The starting design was a nanobody of 126 residues that had no well-defined position on its target, an IS200/IS605 family transposase from an unclassified Prevotella. All structures and binding effects described here were model predictions, and experiments might show otherwise.

Target sequence: MSKVFALYHIVFATSRRQPSLHGIDRQSFHRVIVNIAGEKNSKVFCINSVDDHLHLLVNLSATVSLSAFMNAIKAKSSSWVKHHSNSKTFTSWCSGYYACTVSPSMMKKSIAYIESQQEHHQRMNFDNEMRRIFEKLGLEYHPDELT

Starting nanobody sequence: QVQLVESGGGLVQAGGSLRLSCAASGRTISDYTMGWFRQAPGKEREIVGAINSLIGITYYADSVRGRVTISRDYAQNTVYLQMNSLKPEDTAVYYCAANGYYLIGPSYGPGFVDYWGQGTQVTVSS

A model of the two together, with the target as the first chain:
């Protein structure tokens, strides 16, 4: 029996970063995402969202590609927001997403970061958050890839 | 289905200690994030702490941080809550909880709980 930890911190945003998740039932929205992940044999350790983007910490199934997982998450959650959430402004997610592996030793820090999103986004927009993340990783941030 | 039975509640003086137990049956605790919640009279049920039983990562609410420890015993299929330096504000019914999605931390709210125990009363006298 193989022991596999494939932990990802995933971030994706609404089309054009419109605040189109404003006013939705957050708990119901998060449950939908968590259920979709479960259908892909993947376990969500942490989820949080603000009006224009969402963060996940997930252990991705060894039998599911990240692209297949993200396609399922985006397609099914987009349908739920359009038809069941009472959002009047949601059209779609951005085509891109951020995903980075997380070591098990860094899980507590990642969870703390994800859980504090409402506090962070009172003072910081999506682009500034992503620039900080990429800077800490030593990577170039190209905003056009997440639009 | 997993069944959860709490024990170890009671009356204790402020500054004292208690250890609560949650015995699970039907399924192994390694299948769940196990949590402890509490509900004081007139208040909503709130998380005390949680442990993902597979990987051992723990979370504790700020109100109890440093005073509680969650541990597990796979052989007995049991999760424990050790509470020290108890305060009258800790008086509540304490519930064992399980979720199969591995959620931990503040995201592990009552709405994500799949299975609840019946609860055990803890009363801290001043």
């Amino acid at each position: 029996m193989s022991k596999v930890f494939a932990l990802y911190h995933i971030v994706f945003a609404t089309s054009r970063r419109q605040p189109s998740l404003h006013g939705i039932d957050r708990q119901s929205f998060h449950r939908v995402i968590v259920n979709i992940a479960g259908e892909k044999n993947s376990k969500v350790f942490c989820i949080n969202s603000v009006d224009d983007h969402l963060h996940l910490l997930v252990n991705l199934s060894a039998t599911v590609s990240l692209s297949a997982f993200m396609n399922a998450i985006k397609a099914k959650s987009s349908s739920w927001v359009k038809h069941h959430s009472n959002s009047k402004t949601f059209t779609s997610w951005c085509s891109g997403y951020y995903a980075c592996t997380v070591s098990p030793s860094m899980m507590k820090k990642s969870i703390a970061y994800i859980e504090s999103q409402q506090e962070h986004h009172q003072r910081m927009n999506f682009d500034n958050e992503m620039r900080r993340i990429f800077e800490k990783l030593g990577l170039e941030y190209h905003p056009d890839e997440l639009t | 289905q997993v069944q959860l039975v709490e024990s170890g509640g009671g009356l204790v003086q402020a500054g004292g200690s208690l250890r609560l137990s949650c015995a699970a049956s039907g399924r192994t605790i390694s299948d769940y994030t196990m949590g402890w919640f509490r509900q004081a009279p007139g208040k909503e049920r709130e998380i005390v702490g949680a442990i993902n039983s597979l990987i051992g990562i723990t979370y504790y609410a700020d109100s109890v941080r440093g005073r509680v420890t969650i541990s597990r015993d796979y052989a007995q299929n049991t999760v424990y809550l050790q509470m020290n330096s108890l305060k009258p504000e800790d008086t509540a019914v304490y519930y064992c909880a399980a979720n199969g999605y591995y959620l931990i931390g503040p995201s592990y709210g009552p709405g994500f709980v799949d299975y609840w125990g019946q609860g055990t009363q803890v009363t801290v006298s001043s």

Residues were numbered sequentially along each chain, not by an antibody scheme. Each mutant was made from, and compared with, the best design so far, called the parent.

The first mutant combined G111R and F112L in the nanobody's third binding loop, CDR3. In a word, its predicted binding was better. The nanobody now took up a definite position, with R111 forming a salt bridge to target D25, lying against Q27, and making a hydrogen bond to S28 and a backbone hydrogen bond to R31. Beside it, L112 rested on H30 and R31 of the target helix. A complementary charge next to a nonpolar contact probably anchored the loop, although neither substitution could be credited alone. Both were carried forward.

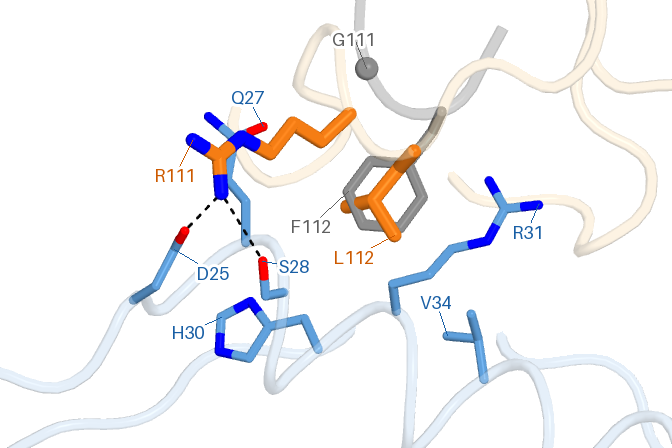
G111R and F112L are shown with target D25, Q27, S28, H30 and R31, with old side chains in gray, new ones in orange and target residues in blue. In every panel, a dashed line is a polar contact in that particular model; the text goes by what most predictions agree on, which may be fewer bonds.

The next mutant paired Y102D with P110S in CDR3. According to the prediction, it bound far worse than the parent. Y102 had lain against K43 and F45 on a target strand, while P110 had only grazed target Q27; the mutant could not be placed reliably. Exchanging a broad aromatic surface for a small carboxylate was a plausible cause, but losing the rigid proline may also have mattered.

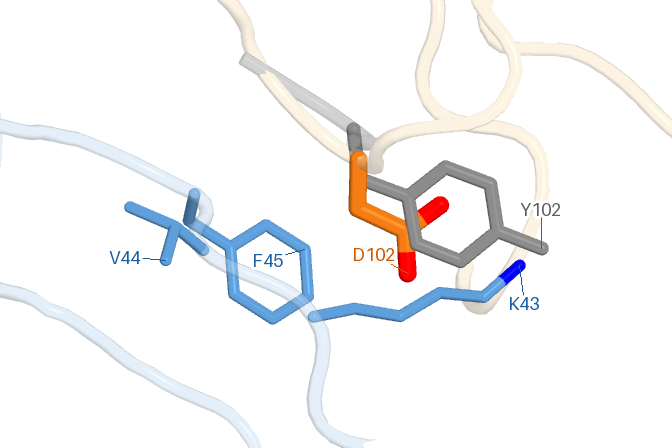
Y102D is shown with target K43, V44 and F45.

When introduced into the parent, L112I greatly impaired predicted binding. Leucine had fitted against target H30 and R31, whereas isoleucine left the nanobody without a settled position. The two residues are equal in size, but isoleucine branches at the β-carbon, next to the backbone. The result suggested that shape mattered here as well as hydrophobicity.

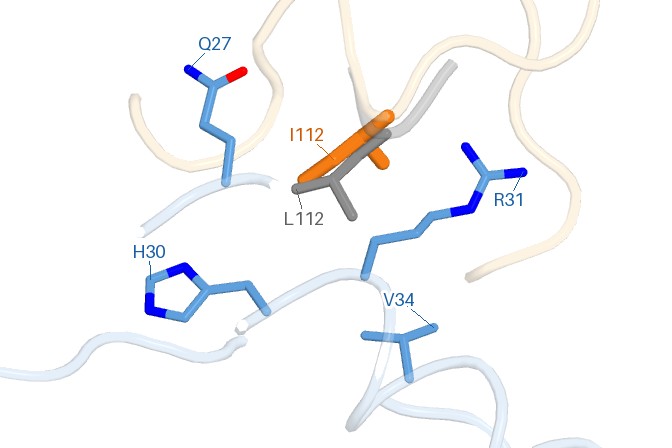
L112I is shown with target Q27, H30, R31 and V34.

The L112M mutant was expected to bind about as well as the parent. Methionine covered the same target residues, H30 and R31, and made a backbone hydrogen bond to R31. Elsewhere, hydrogen bonds from nanobody Y101 to target N35 and from nanobody S107 to target E115 were lost. A flexible nonpolar chain without a β-branch could apparently stand in for leucine, but it offered no advantage, and L112 stayed.

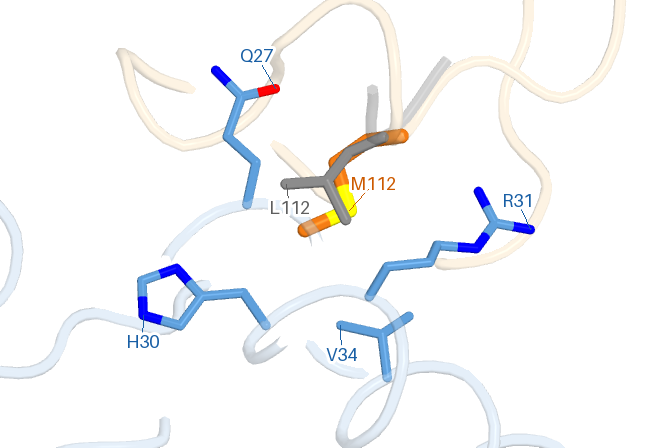
L112M is shown with target Q27, H30, R31 and V34.

With Y101S and R111G together in CDR3, the modelled interface became weaker. Y101 had leaned on target R31 and V34, hydrogen-bonded to R31 and N35, and paired its backbone with that of V44. R111 had supplied the salt bridge to target D25 and the neighboring helix contacts. No dependable binding geometry remained. Removing the arginine side chain could explain this, although the effect of serine was not separated from it.

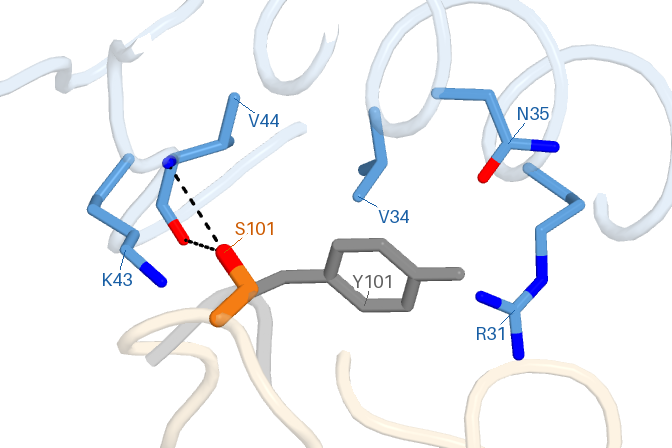
Y101S is shown with target R31, V34, N35, K43 and V44.

The mutant carrying G100D and L112D in CDR3 seemed, by computation, to bind far less strongly than the parent. G100 had made a backbone hydrogen bond to target K43, and L112 had covered target H30 and R31. The mutant found no clear placement, even though both aspartates replaced residues near positive side chains. Nearby charge evidently did not suffice, perhaps because a short carboxylate is costly to remove from water and replaces nonpolar packing poorly.

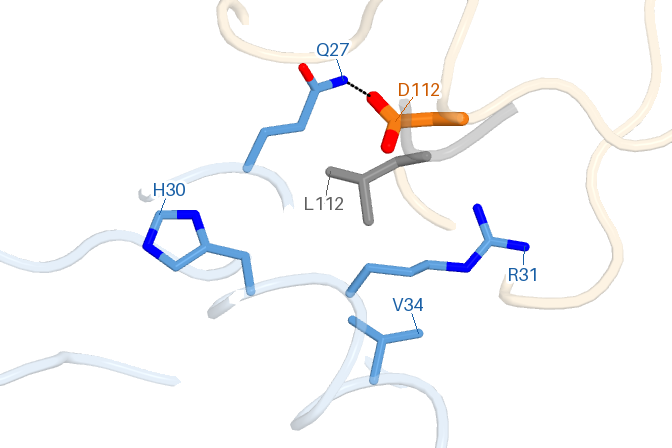
L112D is shown with target Q27, H30, R31 and V34.

I55W, in the second binding loop (CDR2), was then combined with G105L in CDR3. In brief, predicted binding was far worse. I55 had nestled against target F45 and M107, and G105 had just reached target E115, but the mutant's position was uncertain. Both substitutions added considerable bulk, so crowding at either site might have disrupted the fit.

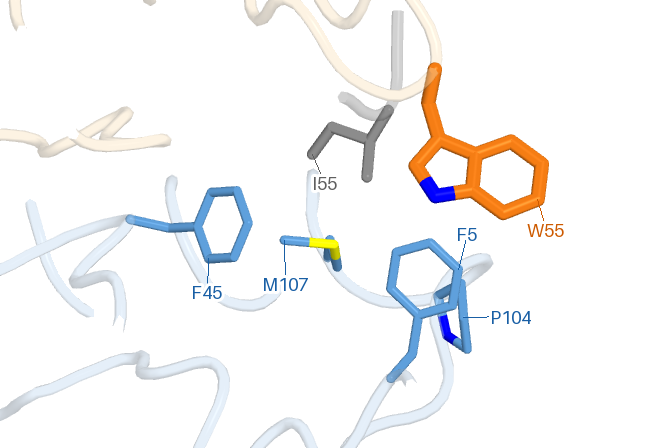
I55W, with the mutant laid onto the parent's pose, is shown with target F5, F45, P104 and M107.

The prediction for G105Y alone was that it bound worse than the parent. Glycine had made only glancing contact with target E115, yet with tyrosine the complex was no longer well defined. Glycine takes little room and allows backbone angles that other residues resist, and either property may have mattered more here than direct contact.

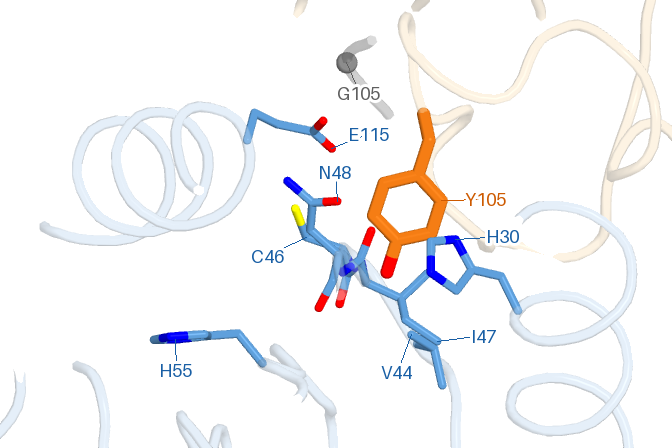
G105Y, with the mutant laid onto the parent's pose, is shown with target residues including C46, I47, N48 and E115.

Introducing Y101V impaired computed binding. Tyrosine had bridged the target helix, at R31, V34 and N35, and the target strand, at V44; with valine, no reliable arrangement emerged. Valine's short, branched side chain cannot form hydrogen bonds, which may have made it a poor match for the polar groups around this position.

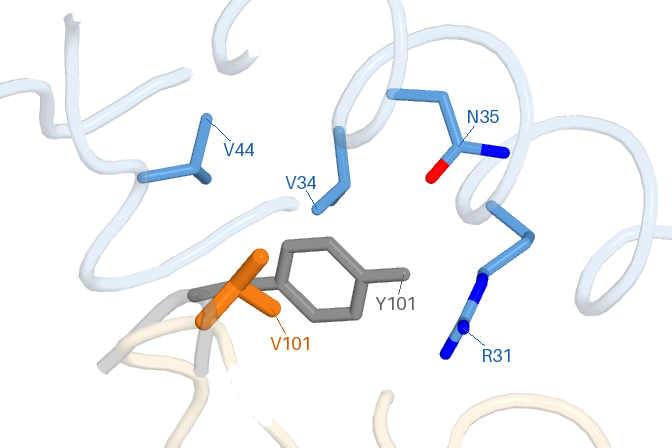
Y101V is shown with target R31, V34, N35 and V44.

A mutant with I57L in CDR2 and D114S in CDR3 was expected to bind less tightly than the parent. I57 had only brushed target M107 and K108, whereas D114 had formed a salt bridge with target R31. The mutant had no convincing placement. Loss of the charge pair was the simpler explanation, though an effect of the reshaped CDR2 side chain could not be excluded.

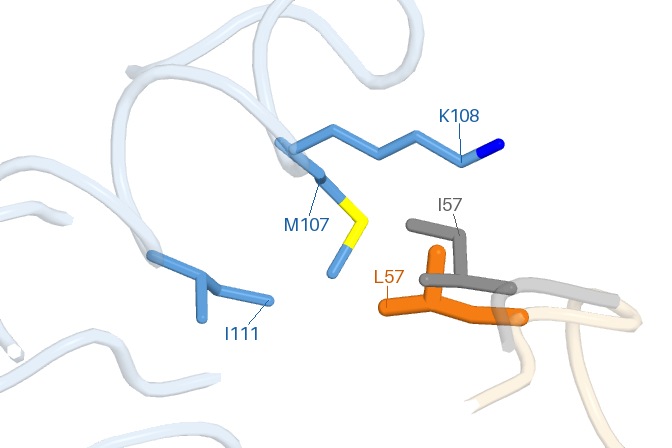
I57L is shown with target M107, K108 and I111.

Under the substitution Y101N, the predicted interface became much stronger. Asparagine gave up tyrosine's contacts with target R31, V34 and N35, and instead sat against target V44 and hydrogen-bonded to its backbone. Nanobody S107 also gained a backbone hydrogen bond to target Q27, while nanobody L103 lost contact with target V34. A compact amide can satisfy exposed backbone groups along a strand, which may explain why it outdid both bulky tyrosine and nonpolar valine. This mutant became the parent.

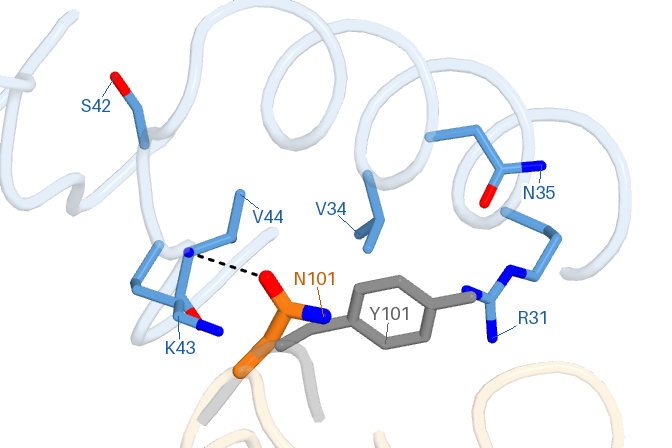
Y101N is shown with target R31, V34, N35, S42, K43 and V44.

In the model, the CDR3 mutant V113L appeared to bind much less strongly than this new parent. Valine had scarcely met target R31, yet leucine left the nanobody with no definite seat. So slight a contact did not explain the loss. Position 113 may instead have helped to orient its neighbors in the loop, L112 and D114.

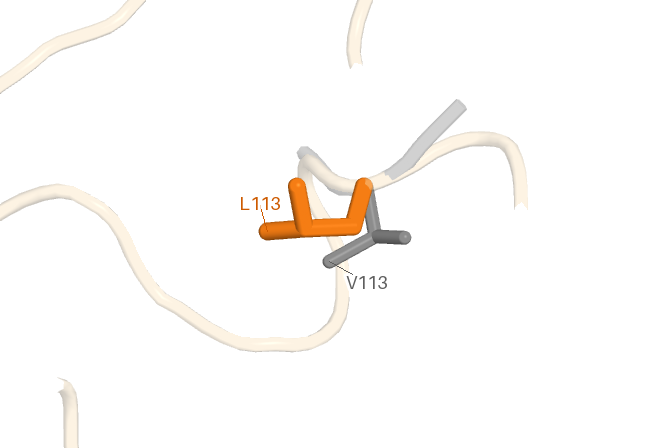
V113L is shown with no target residue close enough to be drawn.

G105P and R111L were next combined in CDR3. Summed up, the predicted effect on binding was strongly unfavorable. G105 had lightly touched target E115, and R111 had engaged target D25, Q27 and S28; the mutant could not be positioned with any certainty. Leucine cannot reproduce arginine's salt bridge or side-chain hydrogen bonds, and proline restricts a backbone that glycine leaves free. Either change could have been responsible.

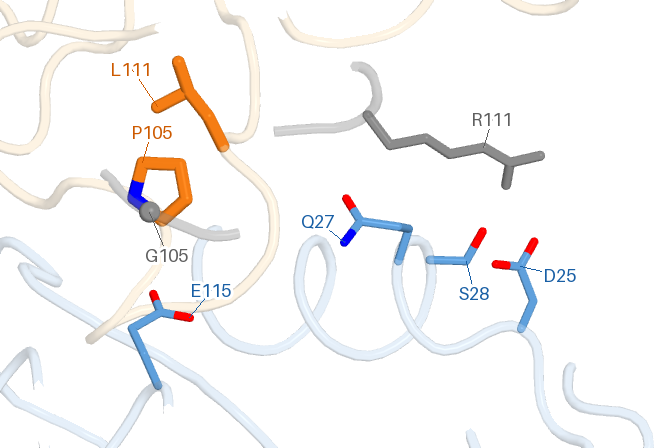
G105P and R111L, with the mutant laid onto the parent's pose, are shown with target D25, Q27, S28 and E115.

According to the prediction, the CDR3 mutant G100V bound better than the parent. Valine kept glycine's backbone hydrogen bond to target K43 and added no target contact of its own. Elsewhere in the nanobody, L112 gained packing against target V34, L103 lost contact with target C46, and S107 lost its backbone hydrogen bond to target Q27. The benefit was therefore probably indirect, perhaps because valine restrained the loop in a useful shape. G100V was carried forward.

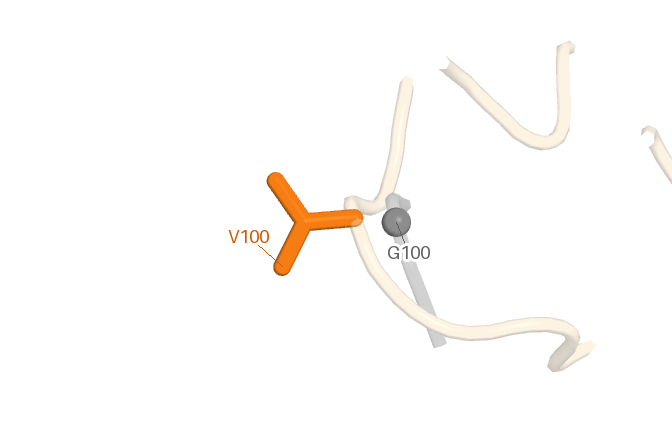
G100V is shown with no target residue close enough to be drawn.

Placed in this parent, the CDR3 substitution S107Y severely impaired modelled binding. Serine had hydrogen-bonded to the backbone of target I47 and held target E115 through both side-chain and backbone hydrogen bonds. Tyrosine instead lay against target N48, E115 and Q118 and hydrogen-bonded to Q118, while nanobody L112 lost contact with target V34. The ring's new contacts apparently could not replace the short polar links that serine made to both a strand and a helix.

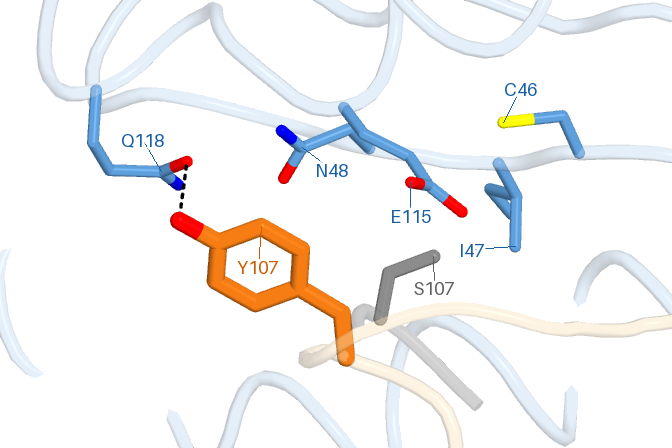
S107Y is shown with target C46, I47, N48, E115 and Q118.

The CDR2 mutant N52I was expected to bind far less tightly than the parent. Isoleucine packed against target F45, which asparagine had only skimmed. Nanobody I57 and L103 gained packing with target M107 and V34, respectively, and nanobody I104 paired its backbone with that of F45. However, nanobody L54 lost its hold on target F5 and F45, and R111 lost its backbone hydrogen bond to target R31. Isoleucine may thus have made its new contact by displacing a more valuable neighbor.

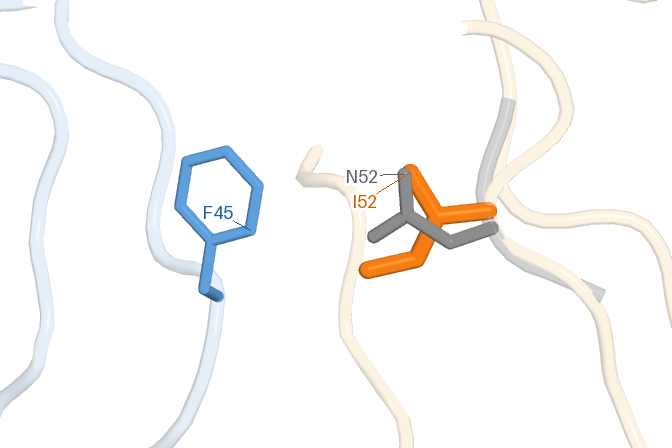
N52I is shown with target F45.

With Y108F in CDR3, the computed interface became much weaker. Neither tyrosine nor phenylalanine made a persistent contact with the target, and the only change elsewhere was new packing of nanobody S107 against target I47. The contacts did not account for the result. The tyrosine hydroxyl might have supported the loop from within the nanobody.

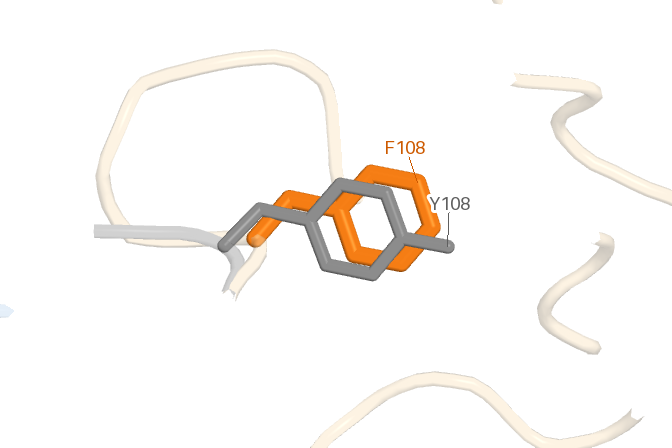
Y108F is shown with no target residue close enough to be drawn.

The best design overall carried G100V, Y101N, G111R and F112L, all in CDR3. It was predicted to bind far better than the starting nanobody, through a confidently modelled interface.

Final nanobody sequence: QVQLVESGGGLVQAGGSLRLSCAASGRTISDYTMGWFRQAPGKEREIVGAINSLIGITYYADSVRGRVTISRDYAQNTVYLQMNSLKPEDTAVYYCAANVNYLIGPSYGPRLVDYWGQGTQVTVSS

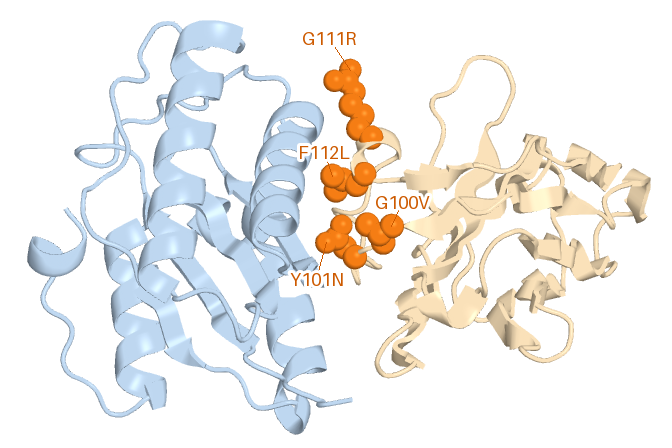
The whole final complex is shown with the target in pale blue, the nanobody in pale orange and the side chains that differ from the start as orange spheres.

The predictions favored a binder whose CDR3 engaged both the target strand from K43 to I47 and the target helix around R31. Along the strand, they favored valine at nanobody position 100, a compact amide at 101 to meet the backbone of target V44, and a small hydroxyl residue at 107 to link target I47 and E115. Against the helix, position 112 called for a nonpolar side chain without a β-branch, either leucine or methionine. The favored design also had an aromatic ring at 102 against target K43 and F45, a positive charge at 111 facing target D25, and a negative charge at 114 facing target R31, although these positions were changed only in double mutants. In CDR2, the aliphatic L54, I55 and I57 covered target F5, F45, M107 and K108.

The predictions argued against replacing the binder's G105 with a bulky residue, putting a large ring at 107, or placing valine at 101 or isoleucine at 52 or 112. They also favored retaining Y108 and V113, which had little or no contact with the target but did not tolerate even the conservative substitutions tried.